# Nanobody mutations against a UPF0033 protein

The target is a UPF0033 domain-containing protein from Sulfuracidifex, possibly just one domain of it. Its site is largely helical, mixing nonpolar and charged side chains.

Target: MEEMDLTSLECPGPFMKVATKLMTEKNLELRVMFKDARCRSMILDAAKLIKCEILEDKNENGIFVIAIKKNGSVEDGSQKDIKLGGC

Starting nanobody: QVQLVESGGGLVQAGGSLRLSCAASGRSVSDMFVGWFRQAPGKERESVAAIWGGDGPTHYADSVKGRFTISRDNSKNTVYLQMNSLKPEDTAVYYCAALDYDLERGTVKGYYWGQGTQVTVSS

Modelled complex:
Amino acid sequence: MEEMDLTSLECPGPFMKVATKLMTEKNLELRVMFKDARCRSMILDAAKLIKCEILEDKNENGIFVIAIKKNGSVEDGSQKDIKLGGC
Amino acid sequence: QVQLVESGGGLVQAGGSLRLSCAASGRSVSDMFVGWFRQAPGKERESVAAIWGGDGPTHYADSVKGRFTISRDNSKNTVYLQMNSLKPEDTAVYYCAALDYDLERGTVKGYYWGQGTQVTVSS
Repeated sequence: MEEMDLTSLECPGPFMKVATKLMTEKNLELRVMFKDARCRSMILDAAKLIKCEILEDKNENGIFVIAIKKNGSVEDGSQKDIKLGGC
Repeated sequence: QVQLVESGGGLVQAGGSLRLSCAASGRSVSDMFVGWFRQAPGKERESVAAIWGGDGPTHYADSVKGRFTISRDNSKNTVYLQMNSLKPEDTAVYYCAALDYDLERGTVKGYYWGQGTQVTVSS
């Protein structure tokens, strides 16, 4: 599991880093830490749109901790000829 | 609401240069995450470069570091990708994509993708 301590970043920085990984990597297990409730909400929104699984969603002493699993295979159809790579 | 209009793609010889533009409307690029992604036939999409906020971090794929530069002009509401020293392996459809979020509400309203522009690098 990859871990990212993003507590020094202001929102939406943590959201940007998480979203970039989710949009790019096919398979991912990621735990992130940050300090802003707005970024928690945006990360959860993005995870839902990308169909990721939320493994952990906690607040520890004012630090949000979210763990996300991307299962991959969203565009992994054996019928790639029908669509140009998904989406 | 949000629209992304890409331009600058085309056919170029190896070693050549192209500049892609992504003109946004409906929202300021300073309020969005804007990135360039590419997808070659038979390959997974990959992030090429991204830019965020006023002084936000930039990201470059290892395969383009030192050759590509992302930049932003807020007065023209446009994001650029300067591509130098192009190689045949850079051949792909390049997409501009943006995340439309509301920072005050902490929401993501959606993802917007341009239609893509073909970049073909001949040897």

All structures and binding changes here come from computational modelling, not measurement. Numbering is sequential along each chain, without an antibody scheme. Mutated residues belong to the nanobody, and their contact partners to the target. Each variant is compared with the parent, the best design so far.

## Valine 108 to leucine

Problem: In the CDR3 loop, Val108 packs against target Phe15, Met42, Asp45 and Leu49, and its backbone hydrogen-bonds to Asp45. Does the leucine version improve predicted binding?

Solution: No, it declines sharply. No reliable bound arrangement emerges, suggesting little room for a longer side chain.

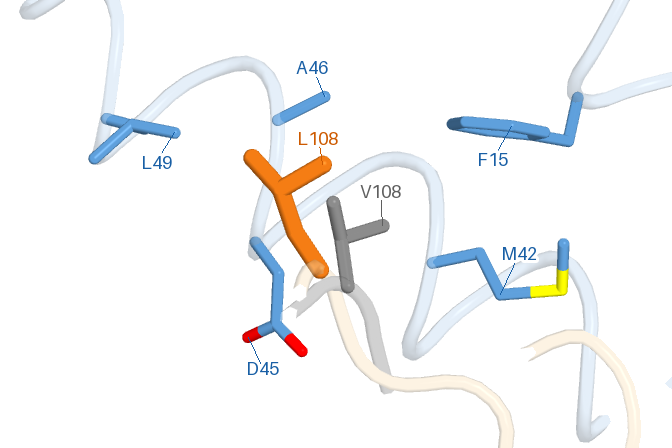
Valine 108 to leucine near Phe15, Met42 and Asp45, with the old side chain gray, the new orange and target residues blue. The close-ups each come from a single predicted structure, whose polar contacts are dashed; a bond that most other predictions lack is treated as absent in the text.

## Glycine 54 to asparagine, threonine 107 to arginine

Problem: Gly54 in CDR2 has no stable contact, and Thr107 in CDR3 grazes Met42 and Asp45. Would this variant hurt the nanobody's grip?

Solution: No, predicted binding improves, making this the parent. The nanobody shifts and Arg107 forms a salt bridge with Asp45. That charge pairing is the likelier cause, since Asn54 finds no steady partner, but neither mutation is tested alone.

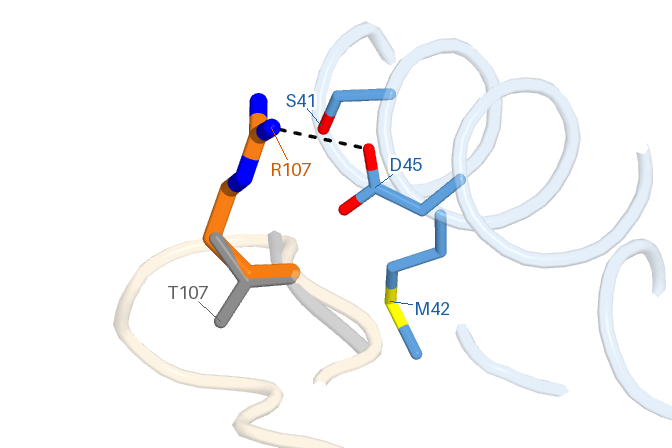
Threonine 107 to arginine near Ser41, Met42 and Asp45.

## Valine 108 to tyrosine

Problem: Val108 still contacts Phe15, Met42, Asp45 and Leu49. What verdict does tyrosine earn?

Solution: Very unfavourable; predicted binding plunges. Tyr108 keeps only its packing on Asp45 and Leu49, and the displaced nanobody loses backbone hydrogen bonds to Asp45 and Ser41. Like leucine, tyrosine seems too large.

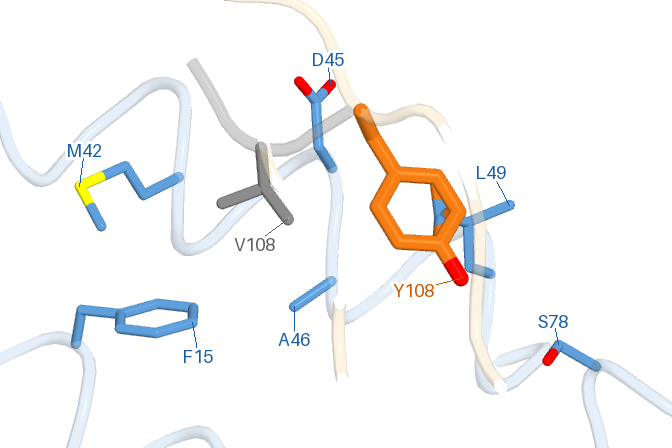
Valine 108 to tyrosine near Phe15, Asp45 and Leu49.

## Phenylalanine 33 to arginine, glycine 106 to isoleucine

Problem: Phe33 in CDR1 rests on Met16 and Met23, while the backbone of Gly106 in CDR3 hydrogen-bonds to Ser41. Do these mutations make a weaker binder?

Solution: Yes, weaker in the model. The pose moves, and Arg33 keeps only Met23. Ile106 reaches Arg38 and Met42 but loses the Ser41 bond. That loss, or a charge on a nonpolar patch, could be responsible.

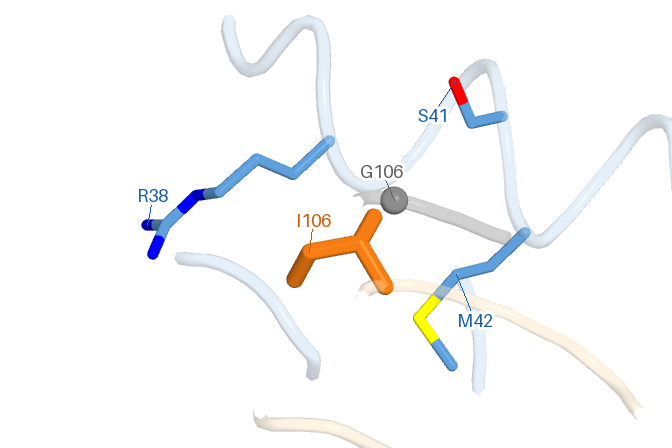
Glycine 106 to isoleucine near Arg38, Ser41 and Met42.

## Leucine 103 to valine, arginine 107 to tyrosine, tyrosine 111 to arginine

Problem: In CDR3, Leu103 touches Cys11, Pro12 and Arg38, Arg107 pairs with Asp45, and Tyr111 covers Met23, Leu49 and Ile50. True or false: this variant would outperform the parent.

Solution: False, it is predicted to underperform. Val103 retains only Pro12, Tyr107 cannot form the salt bridge, and Arg111 loses Leu49. Any of these could contribute.

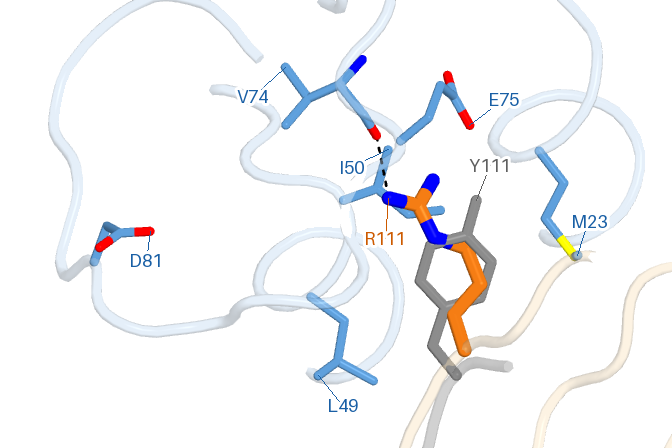
Tyrosine 111 to arginine near Met23, Leu49 and Ile50.

## Arginine 107 to threonine, tyrosine 111 to phenylalanine

Problem: Arg107 pairs with Asp45, and Tyr111 lies against Met23, Leu49 and Ile50. Does this combination hurt or help?

Solution: It hurts predicted binding badly. The salt bridge disappears and Phe111 loses Leu49, so the cost may be shared.

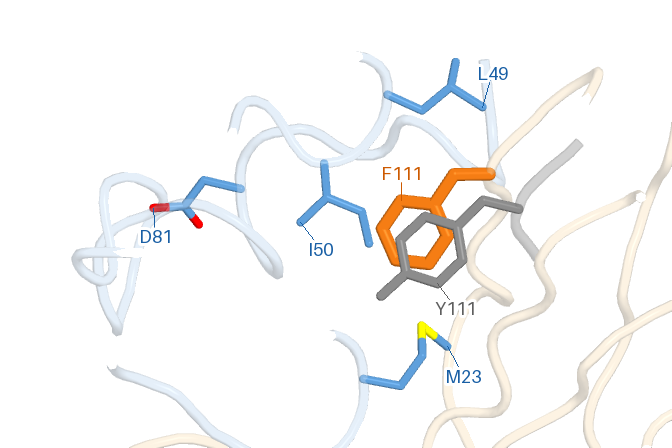
Tyrosine 111 to phenylalanine near Met23, Leu49 and Ile50.

## Leucine 103 to tyrosine, arginine 107 to threonine

Problem: Leu103 meets Cys11, Pro12 and Arg38, and Arg107 bridges to Asp45. Does this version improve binding?

Solution: No, predicted binding declines. Tyr103 keeps its packing and adds hydrogen bonds to Arg38 and the Cys11 backbone, but these apparently cannot offset the missing salt bridge.

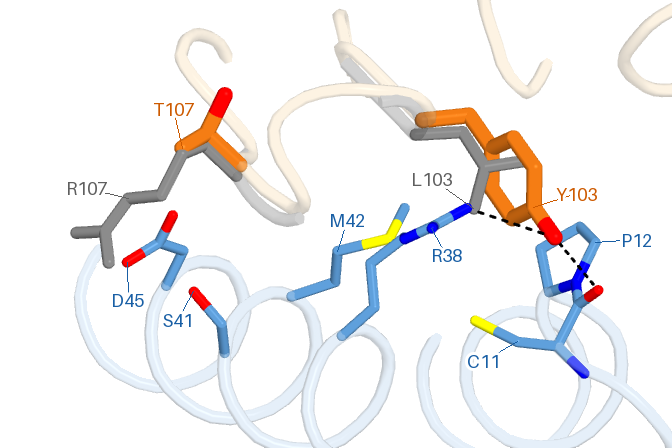
Leucine 103 to tyrosine and arginine 107 to threonine near Cys11, Arg38 and Asp45.

## Glycine 106 to tyrosine

Problem: Gly106 offers only its backbone hydrogen bond to Ser41. Would tyrosine hurt the grip?

Solution: No, the modelled grip strengthens, and this becomes the parent. The nanobody resettles, with Tyr106 packing on Cys11, Arg38 and Met42 and hydrogen-bonding to Arg38. Unlike isoleucine, it adds contacts while preserving the Ser41 bond, which plausibly explains the gain.

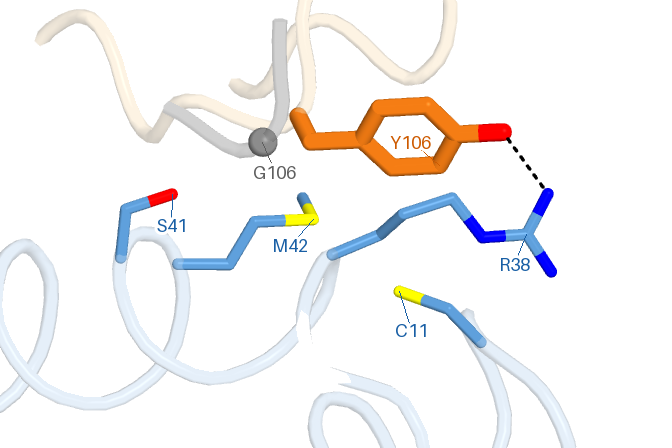
Glycine 106 to tyrosine near Cys11, Arg38, Ser41 and Met42.

## Tyrosine 101 to phenylalanine, arginine 107 to threonine

Problem: Tyr101 in CDR3 leans on Phe15, and Arg107 pairs with Asp45. What is the verdict on this variant?

Solution: Unfavourable; computed binding goes down. Phe101 keeps Phe15, but Asp45 loses both the salt bridge and its bond to the nanobody's Val108 backbone, the probable cause.

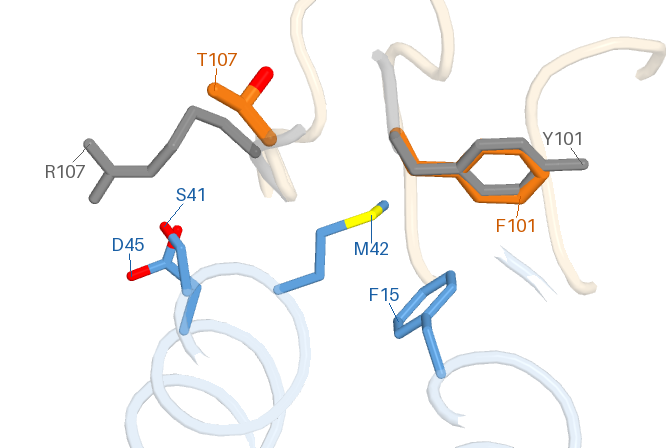
Tyrosine 101 to phenylalanine and arginine 107 to threonine near Phe15 and Asp45.

## Tryptophan 52 to methionine, leucine 99 to tryptophan, leucine 103 to lysine

Problem: Trp52 in CDR2 covers Phe15, Met16 and Ala19 and hydrogen-bonds to Thr20. In CDR3, Leu99 touches Met23 and Ile50, and Leu103 touches Pro12 and Met42. Is this variant a weaker binder?

Solution: Yes, it is predicted to be weaker. Met52 lacks the Thr20 bond, Lys103 has no lasting contact, and the pose changes. Trp99 reaches further across the target, yet its bulk may disturb the fit.

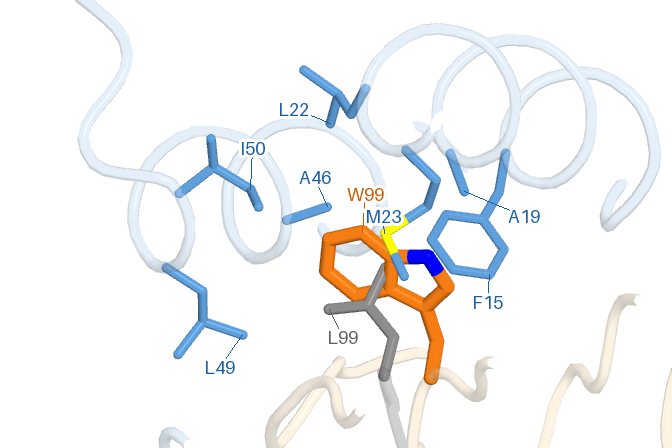
Leucine 99 to tryptophan near Phe15, Ala19, Met23 and Ala46.

## Leucine 99 to phenylalanine, arginine 107 to asparagine, glycine 110 to glutamine

Problem: Leu99 contacts Met23 and Ile50, Arg107 pairs with Asp45, and Gly110 in CDR3 brushes Leu49. True or false: this variant would beat the parent.

Solution: False, its predicted binding falls far short. Gln110 adds little and Asn107 forfeits the salt bridge. Phe99 gains Phe15 and Ala19 as the nanobody's Trp52 loses them, hinting at crowding.

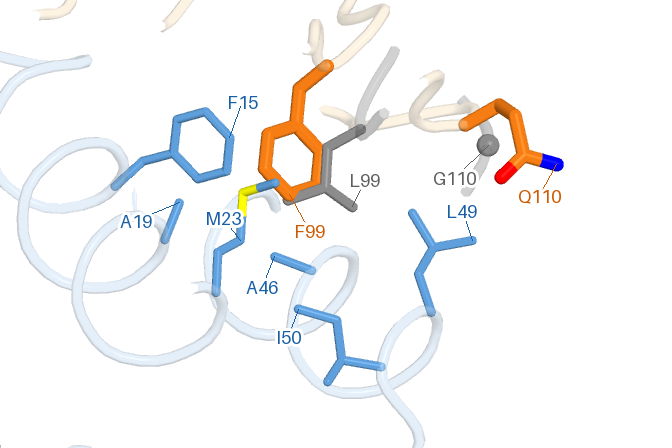
Leucine 99 to phenylalanine and glycine 110 to glutamine near Phe15, Met23 and Leu49.

## Phenylalanine 33 to leucine

Problem: Phe33 now sits on Ala19, Thr20 and Met23. Does leucine hurt or help?

Solution: Neither; predicted binding is about level, and the parent stays. Leu33 keeps Ala19 and Met23, so a nonpolar side chain may suffice without a ring.

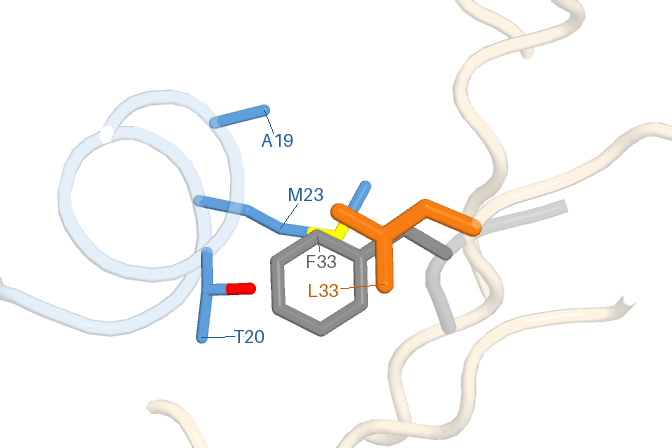
Phenylalanine 33 to leucine near Ala19, Thr20 and Met23.

## Leucine 99 to tyrosine

Problem: Leu99 packs against Met23 and Ile50. Does the tyrosine version improve binding?

Solution: No, predicted binding drops steeply. Tyr99 adds Ala46 and Leu49 and hydrogen-bonds to the Ala46 backbone, but the nanobody's Trp52 again loses Phe15 and Ala19. A ring here seems to disrupt packing elsewhere.

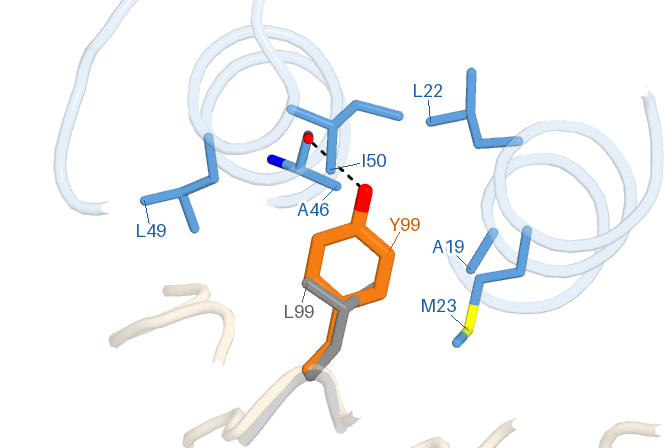
Leucine 99 to tyrosine near Met23, Ala46, Leu49 and Ile50.

## Tyrosine 101 to phenylalanine, arginine 107 to valine

Problem: Tyr101 touches Phe15, and Arg107 bridges to Asp45. Would this variant hurt the grip?

Solution: Yes, the model weakens it greatly. Phe101 adds Met16, but the salt bridge goes, and the nanobody's Val108 loses Leu49 and its Asp45 bond. Arg107 may help hold its neighbour in place.

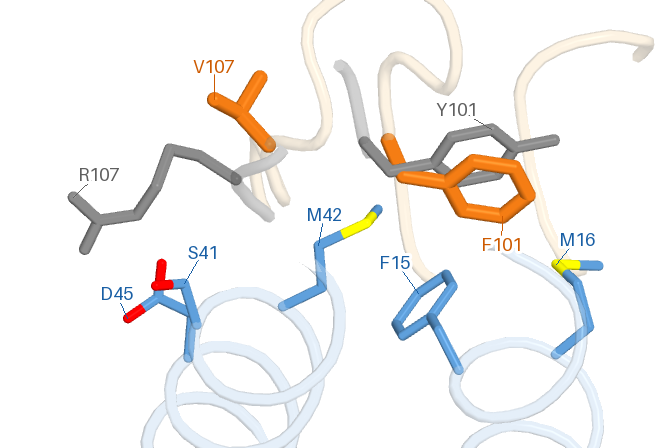
Tyrosine 101 to phenylalanine and arginine 107 to valine near Phe15, Met16 and Asp45.

## Tyrosine 101 to leucine, leucine 103 to arginine, tyrosine 106 to arginine

Problem: Tyr101 touches Phe15, and Leu103 touches Pro12 and Met42. Tyr106 packs on Cys11, Arg38 and Met42, hydrogen-bonding to Arg38 and Ser41. What verdict does this trio earn?

Solution: Favourable; predicted binding rises, giving a new parent. Leu101 keeps Phe15, Arg103 has no stable partner, and Arg106 retains only Arg38 packing and the Ser41 bond. These contacts do not explain the gain, though a shift that brings the nanobody's Phe33 onto Phe15 and Met16 may contribute.

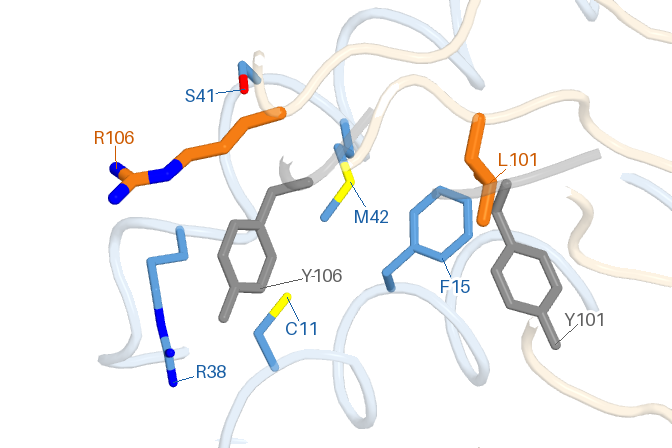
Tyrosine 106 to arginine and tyrosine 101 to leucine near Phe15, Arg38 and Ser41.

## Alanine 97 to threonine, leucine 101 to serine

Problem: Ala97 in CDR3 skims Met23, and Leu101 packs on Phe15. Do these mutations make a weaker binder?

Solution: Yes, far weaker by prediction. Thr97 now presses on Met23, while small, polar Ser101 loses Phe15. The lost nonpolar contact is a likely cause, though threonine may share the blame.

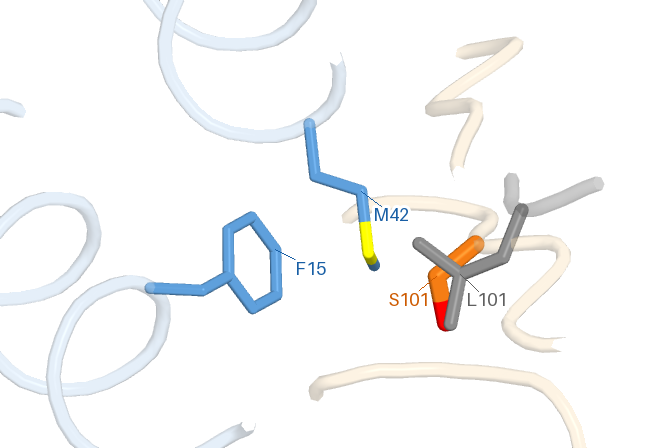
Leucine 101 to serine near Phe15 and Met42.

## Leucine 101 to proline

Problem: Leu101 rests against Phe15. True or false: the proline variant would outperform the parent.

Solution: False, it is predicted to do much worse. Pro101 still touches Phe15, but the nanobody moves and its Phe33 loses Phe15, Met16 and Ala19. Proline's constrained backbone may reshape the loop.

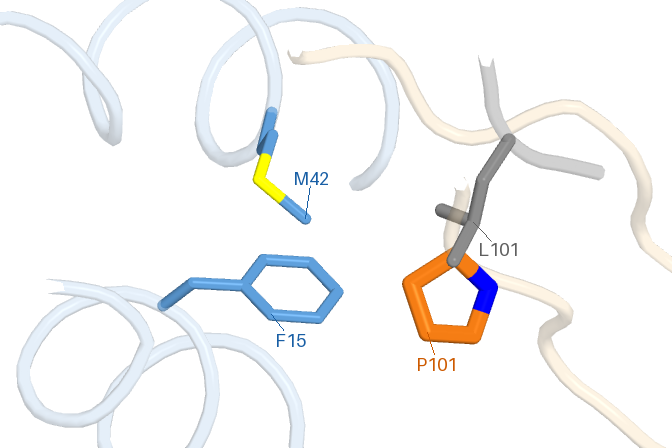
Leucine 101 to proline near Phe15 and Met42.

## What the target wants from a binder

The best design carries Asn54, Leu101, Arg103, Arg106 and Arg107. Its interface is confidently modelled, and its predicted binding far exceeds that of the start.

Final nanobody: QVQLVESGGGLVQAGGSLRLSCAASGRSVSDMFVGWFRQAPGKERESVAAIWGNDGPTHYADSVKGRFTISRDNSKNTVYLQMNSLKPEDTAVYYCAALDLDRERRRVKGYYWGQGTQVTVSS

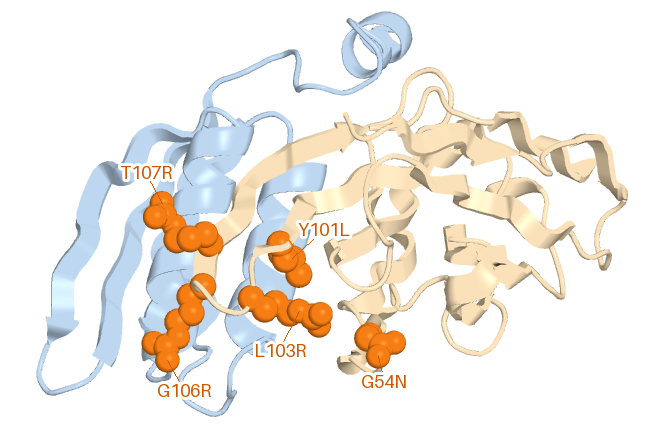
The final complex, with the target pale blue, the nanobody pale orange and side chains that differ from the start as orange spheres.

The predictions favour nonpolar cover for target Phe15, Met16 and Met23, supplied chiefly by nanobody Phe33, Trp52, Leu99 and Leu101, with framework Phe37 and Trp113 also meeting Met23. Leucine can serve at 33, and Tyr111 seems worth keeping against target Leu49 and Ile50.

At target Asp45, they favour positively charged Arg107 beside compact Val108. Every variant that removes this arginine fares worse, although each carries another mutation too. Position 106 accepts tyrosine or arginine, both preserving the backbone bond to target Ser41.

The predictions argue against enlarging nanobody position 108, placing rings at 99, or putting proline, and probably serine, at 101. Extra contacts seem to pay only when the surrounding fit survives.